The target is a DNA-binding protein from Bacillota, possibly just one domain of it: MGITAITKETRRMSYDEVLESCGMMQLKCLAALVFVGLPLTANELAKKMANSGAIPYFDRNFVHPRLNELVEKGLVEVKGKRKCTVTGKTCAEYYLSDEGMKVILQLL

The starting design is a 64-residue minibinder: MSESEIQRYARESLERLRRAAGSDREEARRIMEEYAEFVAEHRKDPRRARRSLALFAVMYALLQ

A model of the two together, with the target as the first chain:
């Protein structure tokens, strides 16, 4: 009776399970990060999303709490610190984890 | 169409969009239109379809 060993390694995660765990703004932040393809600070992400119309105006508060939530969920990682191009100050930069990458690609 | 095929199309559309970024606005518009048509055809759950489009649209808007 060896057929039960295949369950988790082959289990399909439903899109509904992923969507129920993440708010839409969190998912938009993931989409923006995967498209840019490199780590961004919270202000850099907020500025790009505001300039594109994905959020209504430039405000770090549309984005930074979502990034913190995504870090807590393991979908985003702090990749390091660097000088932010928006503020000139050294701050955290964020990018998708391997799991975050899988999530956003599944949702598209 | 299977879910894995839909995901493959989405990944390919993302890469095509990146390649069009900043240099070929008409190609980028065509990619967005094709993706919208694809989602309308193949994502049967309206909530999923709406989310797929909204997420891809964020990426398209970042080109602008």
């Amino acid at each position: 009776m060896g057929i039960t060993a295949i369950t988790k390694e082959t289990r399909r995660m439903s899109y509904d399970e992923v969507l129920e765990s993440c708010g839409m703004m969190q998912l938009k932040c993931l989409a923006a990060l995967v498209f840019v393809g490199l780590p961004l600070t919270a202000n850099e992400l907020a500025k790009k999303m505001a300039n594109s119309g994905a959020i209504p105006y430039f405000d770090r508060n549309f984005v930074h709490p979502r990034l913190n939530e995504l870090v807590e969920k393991g979908l985003v990682e702090v990749k390091g610190k660097r000088k932010c191009t928006v503020t000139g100050k050294t701050c955290a930069e964020y990018y998708l984890s391997d799991e975050g990458m899988k999530v956003i690609l599944q949702l598209l | 169409m299977s879910e894995s095929e839909i995901q493959r199309y989405a990944r390919e559309s993302l890469e095509r969009l990146r390649r069009a970024a900043g240099s070929d606005r008409e190609e980028a518009r065509r990619i967005m239109e094709e993706y919208a048509e694809f989602v309308a055809e193949h994502r049967k759950d309206p909530r999923r379809a709406r989310r797929s489009l909204a997420l891809f649209a964020v990426m398209y808007a970042l080109l602008q």

The site is a largely helical, largely hydrophobic surface. One part is formed by the target's Met24, Leu27, Lys28, Ala31, Ala32, Val34 and Phe35, with Lys48 and Ser52 alongside. Another is the end of the target chain, Ile104 through Leu108, and its Tyr15 and Leu19 lie at the edge.

The binder lays its third helix across this surface, presenting Leu55, Val58, Met59 and Leu62. From its first helix, Leu14 and Leu17 touch target Phe35, while Arg18 hydrogen bonds to the backbone of target Val34 and Phe35. The binder's Tyr35 and Ser52 hydrogen bond to the backbone at the end of the target chain.

All structures and binding outcomes here are computed, and none has been measured. Each candidate makes substitutions in the working design, the best binder so far, and is compared with it.

We begin with A57G/M59I, and per the model, binding goes down. Binder Ile59 touches the same target residues as the methionine did, Ala31, Phe35 and Leu108, while position 57 has no steady contact in either form. Binder Leu55 loses target Met24, though other contacts appear. Glycine and branched isoleucine both suit a helix less well than the residues they replace, which may be the cost. The starting design stays.

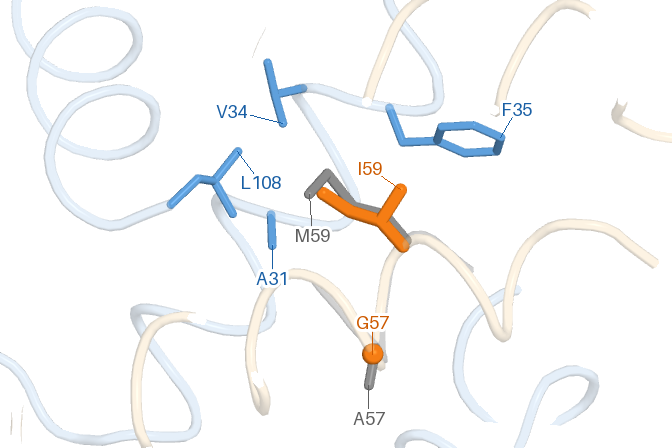
M59I and A57G beside target Ala31, Val34, Phe35 and Leu108, with old side chains in gray, new ones in orange and target residues in blue. Each close-up shows one of several predicted models, with close polar atoms joined by dashes; the discussion ignores those that don't recur across predictions.

Given R48V/M59F, the next candidate is expected to fall far short of the working design. The model cannot place it reliably, so there are no new contacts to read. Binder Arg48 had rested against target Tyr15, and Met59 lay among target Ala31, Phe35 and Leu108. A rigid ring may not fit where a flexible methionine did, although the valine could also be responsible.

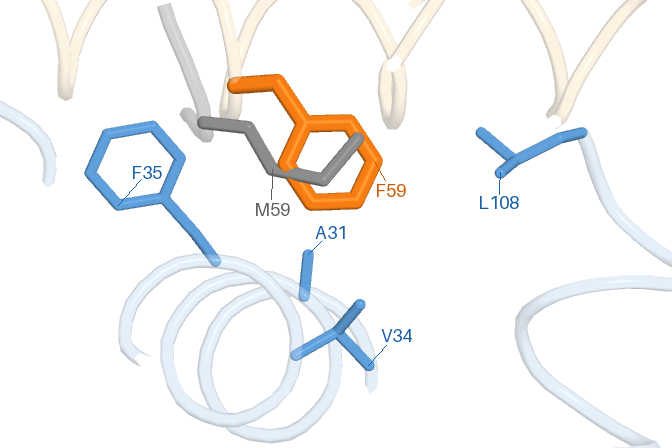
M59F with target Ala31, Val34, Phe35 and Leu108.

With A21L/R43L in place, predicted binding is much weaker. Both are binder loop positions: Ala21 grazed target Phe35, and Arg43 grazed target Gln106 and Leu108. Neither leucine finds a steady partner, and binder Ser52 loses its hydrogen bond to the backbone of target Leu107. Greasy side chains seem to offer little at these margins.

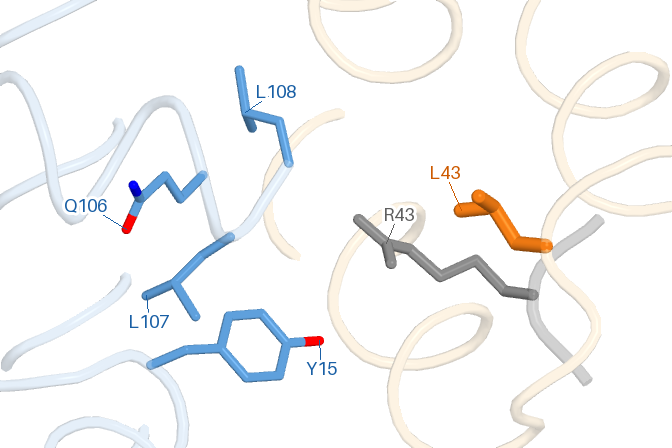
R43L with target Tyr15, Gln106, Leu107 and Leu108.

With R48E/M59Y, computed binding comes out far weaker, and no dependable complex emerges. This candidate reverses the charge beside target Tyr15 and brings a ring with a polar hydroxyl to the hydrophobic patch around target Ala31. Crowding at binder position 59 is again plausible, but so is a penalty from position 48.

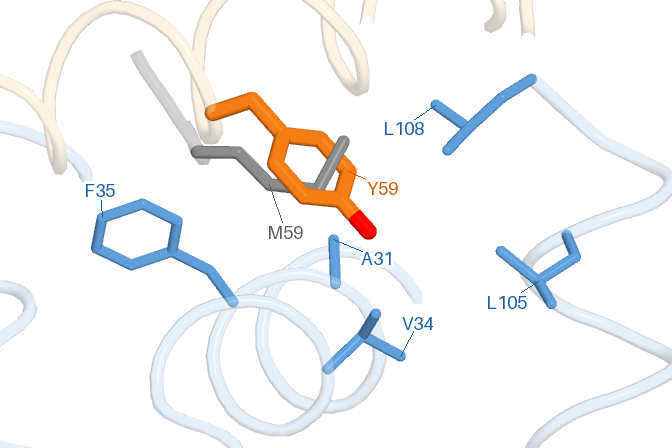
M59Y with target Ala31, Val34, Phe35, Leu105 and Leu108.

After Q7R/R43E, the model has binding dropping sharply. Binder Arg7 lies against target Gln106 as the glutamine did, but Glu43 makes no steady contact. The binder's Tyr35 and Ser52 both lose their hydrogen bonds to the backbone of target Leu108. An acid may be unwelcome near the exposed backbone oxygens there. Both replacements of Arg43 have accompanied large losses, though each came with a second substitution.

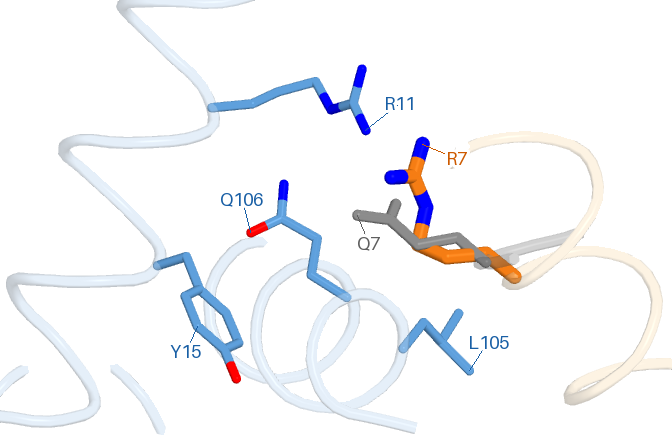
Q7R with target Arg11, Tyr15, Leu105 and Gln106.

R18Q/M59I is expected to bind far less well than the working design. Shorter and uncharged, binder Gln18 only brushes target Phe35 and makes neither of the arginine's backbone hydrogen bonds. Binder Leu17 also loses that ring, and Ile59 does not reach target Leu108. M59I did less harm when paired with A57G, which suggests that losing Arg18 is costly.

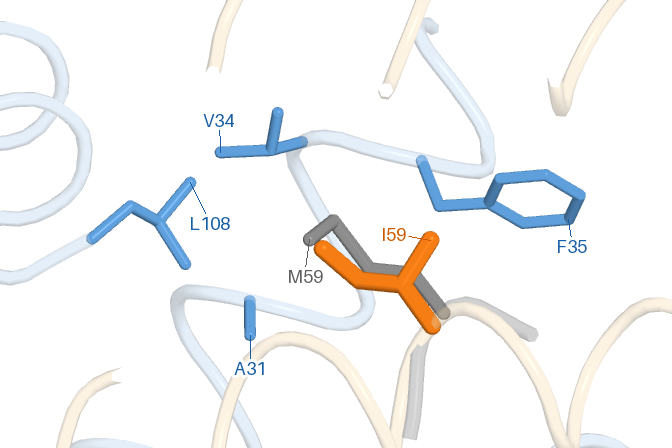
M59I with target Ala31, Val34, Phe35 and Leu108.

With R48N/F56I in place, modelled binding is much weaker. Binder residue 48 trades target Tyr15 for Leu107, and residue 56 gives up its faint touch on target Leu108. Binder Arg43 gains backbone hydrogen bonds, but the first helix loosens: Ala10 loses target Leu108, Leu14 loses target Phe35, and Arg18 loses its hydrogen bond to that phenylalanine. The binder may have shifted, to the detriment of that helix.

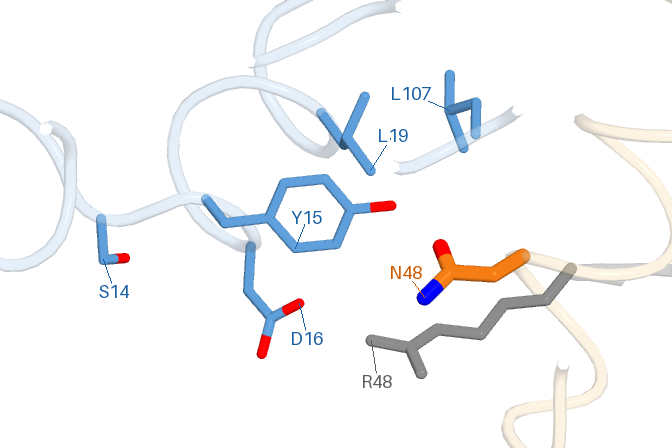
R48N with target Ser14, Tyr15, Asp16, Leu19 and Leu107.

With E3R/L14I, binding comes out stronger in the prediction. The substituted positions change little: binder Arg3 only grazes target Gln106, and Ile14 still meets target Val34 and Phe35. Elsewhere, binder Gln7 gains target Leu105, Tyr35 settles against target Leu108, and Arg43 hydrogen bonds to the backbone of target Gln106. The end of the target chain looks better held, though neither substitution can be credited alone. This becomes the working design.

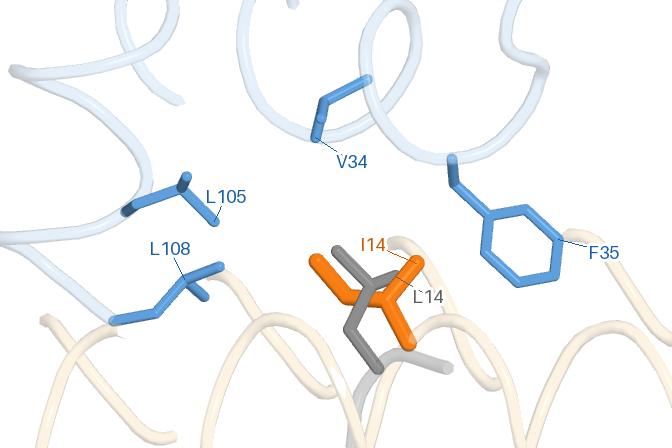
L14I with target Val34, Phe35, Leu105 and Leu108.

Per the model, V39N/L62P sends binding steeply downward, leaving no trustworthy pose. Binder Val39 was only marginally in touch with target Leu108, but Leu62 nestled among target Ala32, Phe35, Lys48 and Ser52. Proline shortens that side chain and cannot donate a backbone hydrogen bond within the helix, making it the likelier cause.

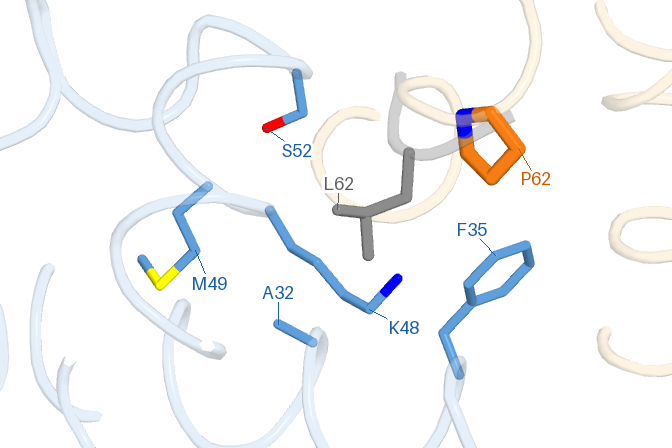
L62P with target Ala32, Phe35, Lys48, Met49 and Ser52.

Given R51L/L53I, the candidate is expected to surpass the working design. Binder Arg51 lay against target Leu19 and Met24, whereas the leucine sits between target Met24 and Leu107. An uncharged side chain plausibly suits these oily neighbors better, even though a few contacts elsewhere lapse. Binder residue 53 has no steady target contact before or after, but could matter through the fold. Both substitutions are carried forward.

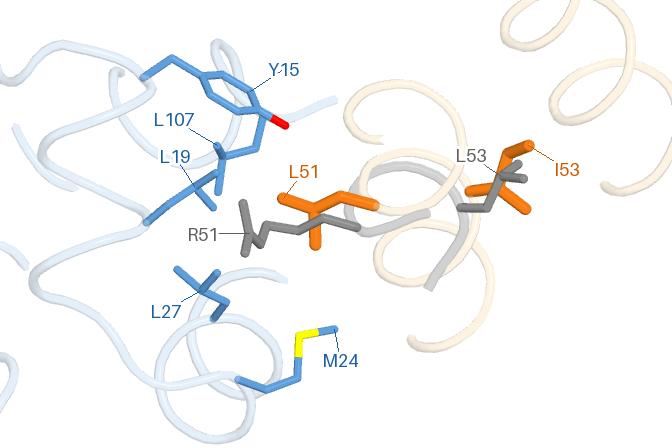
R51L and L53I with target Tyr15, Leu19, Met24, Leu27 and Leu107.

With F56M/M59I in place, predicted binding is far weaker. Binder Met56 makes fuller contact with target Leu108 than the phenylalanine did. However, Ile59 keeps target Ala31 and Phe35 without reaching Val34, and binder Leu17 comes away from target Phe35. Poorer packing around that ring may contribute, as may removing Phe56 from the binder's own structure.

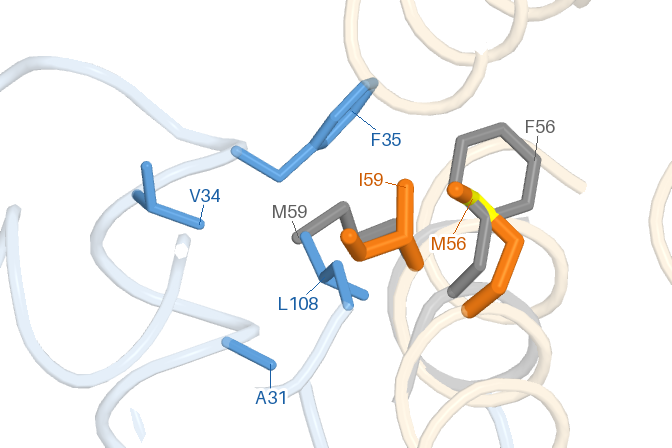
M59I and F56M with target Ala31, Val34, Phe35 and Leu108.

With Y35D/S52I, computed binding comes out much weaker, and the binder's position becomes uncertain. The binder's Tyr35 and Ser52 each hydrogen bonded to the backbone of target Leu108. Aspartate is much shorter than tyrosine and isoleucine has no hydroxyl, so the pair probably dismantles this polar anchor.

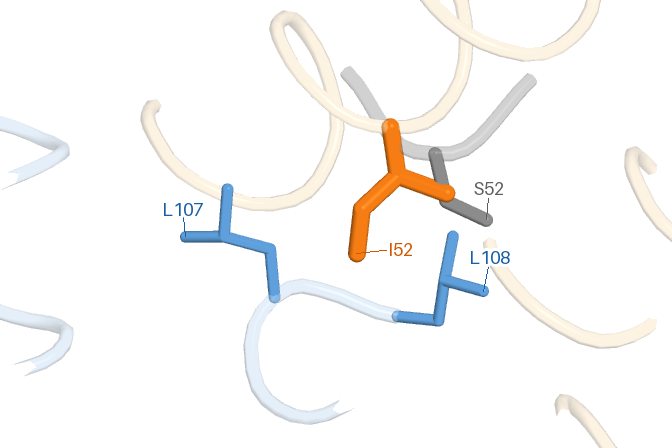
S52I with target Leu107 and Leu108.

Following I14K/R48E, modelled binding falls a long way. Binder Glu48 stays against target Tyr15 and even adds a hydrogen bond to it. Lys14, though, leaves target Phe35 and only skims Leu108, while the binder's Gln7 and Arg11 lose target Leu105 and Ala10 loses target Leu108. A charge on the hydrophobic face of the first helix may be prying it away.

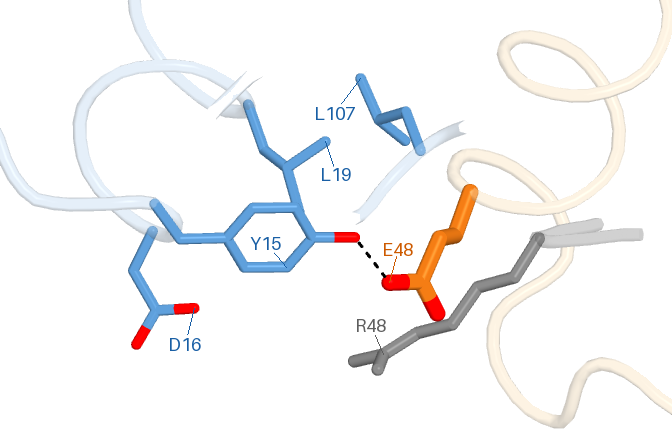
R48E with target Tyr15, Asp16, Leu19 and Leu107.

M59P/A61G is expected to fall short of the working design. Binder Pro59 keeps target Phe35 but loses Ala31 and Val34, and Gly61 hardly reaches target Ser52, where the alanine rested. Binder Leu55 loses target Ala31 too. Both new residues are smaller and poor helix formers, which probably outweighs the contacts gained at the end of the target chain.

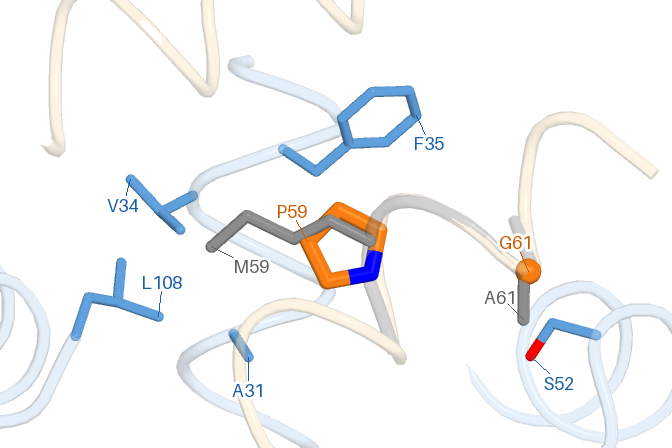
M59P and A61G with target Ala31, Val34, Phe35, Ser52 and Leu108.

With A40R/L63A in place, predicted binding is stronger. Binder position 40, in the second helix, has no steady target contact either way, and Ala63 still touches target Phe35 despite its smaller size. Binder Ala10 loses target Leu108. The contacts do not explain the gain, but the pair joins the working design.

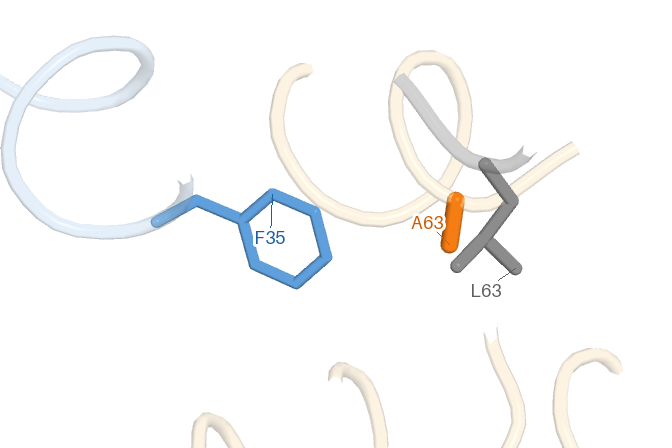
L63A with target Phe35.

With M59V/L62M, binding comes out about equal in the model. Binder Val59 holds target Ala31 and Phe35 but loses Val34 and Leu108, which the binder's Ile14 and Ala10 respectively pick up. Met62 exchanges target Ser52 for Met49 and keeps its other neighbors. Gains and losses may cancel, so a short, branched residue at 59 is not always a liability. The working design is unchanged.

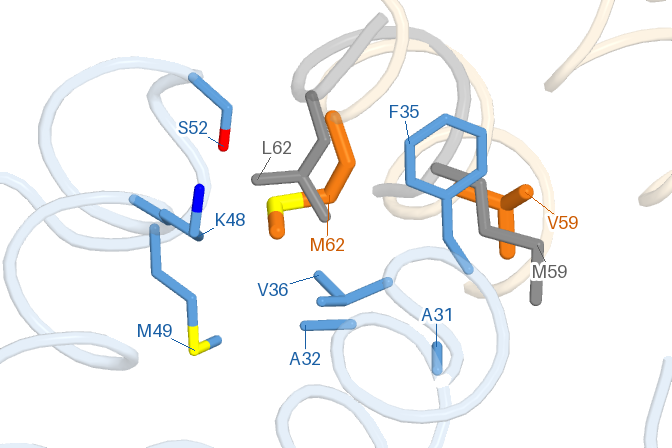
L62M and M59V with target Ala31, Ala32, Phe35, Val36, Lys48, Met49 and Ser52.

Per the model, R11Y/R48Q moves binding neither up nor down. Binder Tyr11 gives up the arginine's contact with target Leu105, while Gln48 still lies against target Tyr15. Neither arginine appears essential, and the pair is not kept.

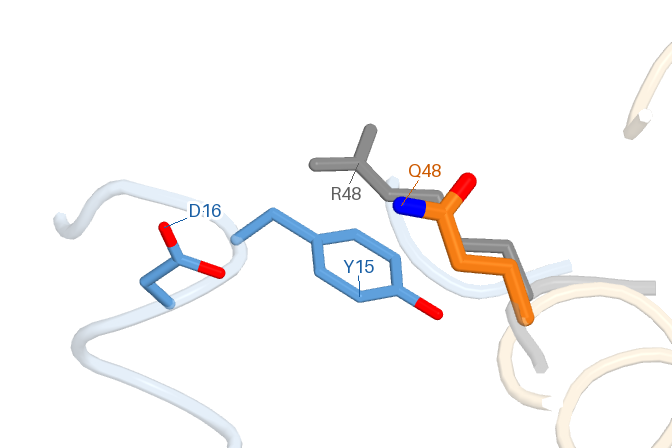
R48Q with target Tyr15 and Asp16.

Given S52F/L55M, the candidate is expected to trail the working design by a wide margin. Binder Phe52 touches target Leu108 but cannot make the serine's hydrogen bond. Met55 leaves target Lys28 and extends to Ile104 and Leu108, while binder Ile14 loses target Phe35 and Leu51 loses target Leu107. As with S52I, a larger hydrophobic residue in place of the serine accompanies a large loss, although neither was tested alone.

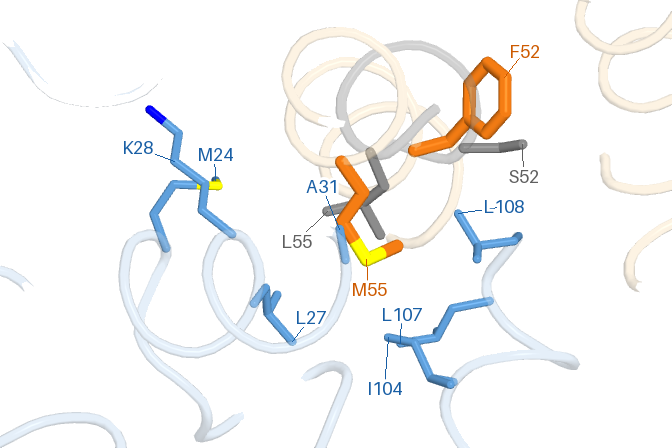
L55M and S52F with target Met24, Leu27, Lys28, Ala31, Ile104, Leu107 and Leu108.

With R48K/L62F in place, predicted binding is about the same. Binder Lys48 preserves the contact with target Tyr15. Phe62 keeps all the leucine's partners and adds target Val36 and Met49, so there seems to be room for a ring, but the extra contact brings no evident benefit. The working design stands.

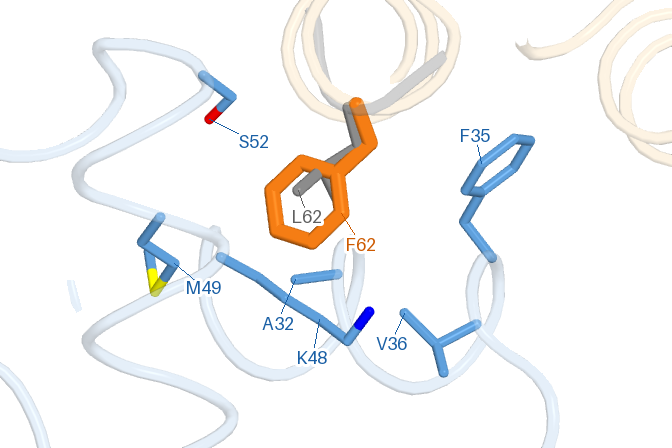
L62F with target Ala32, Phe35, Val36, Lys48, Met49 and Ser52.

The best design overall carries E3R/L14I/A40R/R51L/L53I/L63A. It is predicted to bind far better than the starting design, with a confidently modelled interface.

Its sequence is: MSRSEIQRYARESIERLRRAAGSDREEARRIMEEYAEFVREHRKDPRRARLSIALFAVMYALAQ

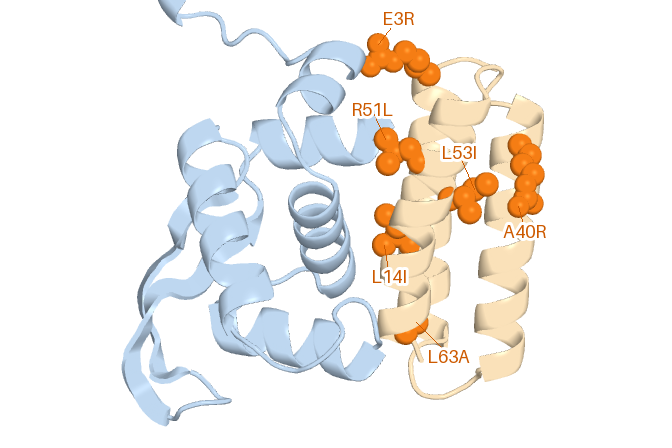
The whole final complex, with the target in pale blue, the binder in pale orange and side chains that differ from the start as orange spheres.

So what does this target want? Every substitution came in a pair, so lessons about single positions are inferences. The predictions favor a hydrophobic third helix on the binder, with Leu51 between target Met24 and Leu107, Leu55 and Val58 against the helix bearing target Lys28, and Met59 and Leu62 beside target Phe35. Position 62 also accepts phenylalanine, or methionine together with Val59, and alanine suffices at 63. The binder's first helix should cover target Phe35 with aliphatic side chains at 14 and 17.

Around that core, the predictions favor polar groups that reach the target's backbone: binder Arg18 to Val34 and Phe35, Arg43 to Gln106, and the hydroxyls of binder Tyr35 and Ser52 to Leu108. At binder position 48, arginine, lysine and glutamine all appear acceptable beside target Tyr15.

The predictions argue against removing those backbone anchors, placing a charge at binder position 14, enlarging its Ser52, or putting proline or glycine in its third helix. Candidates with an aromatic residue or isoleucine at 59, a replacement for Phe56, or valine, asparagine or glutamate at 48 also fared poorly, though their partner substitutions may share the blame.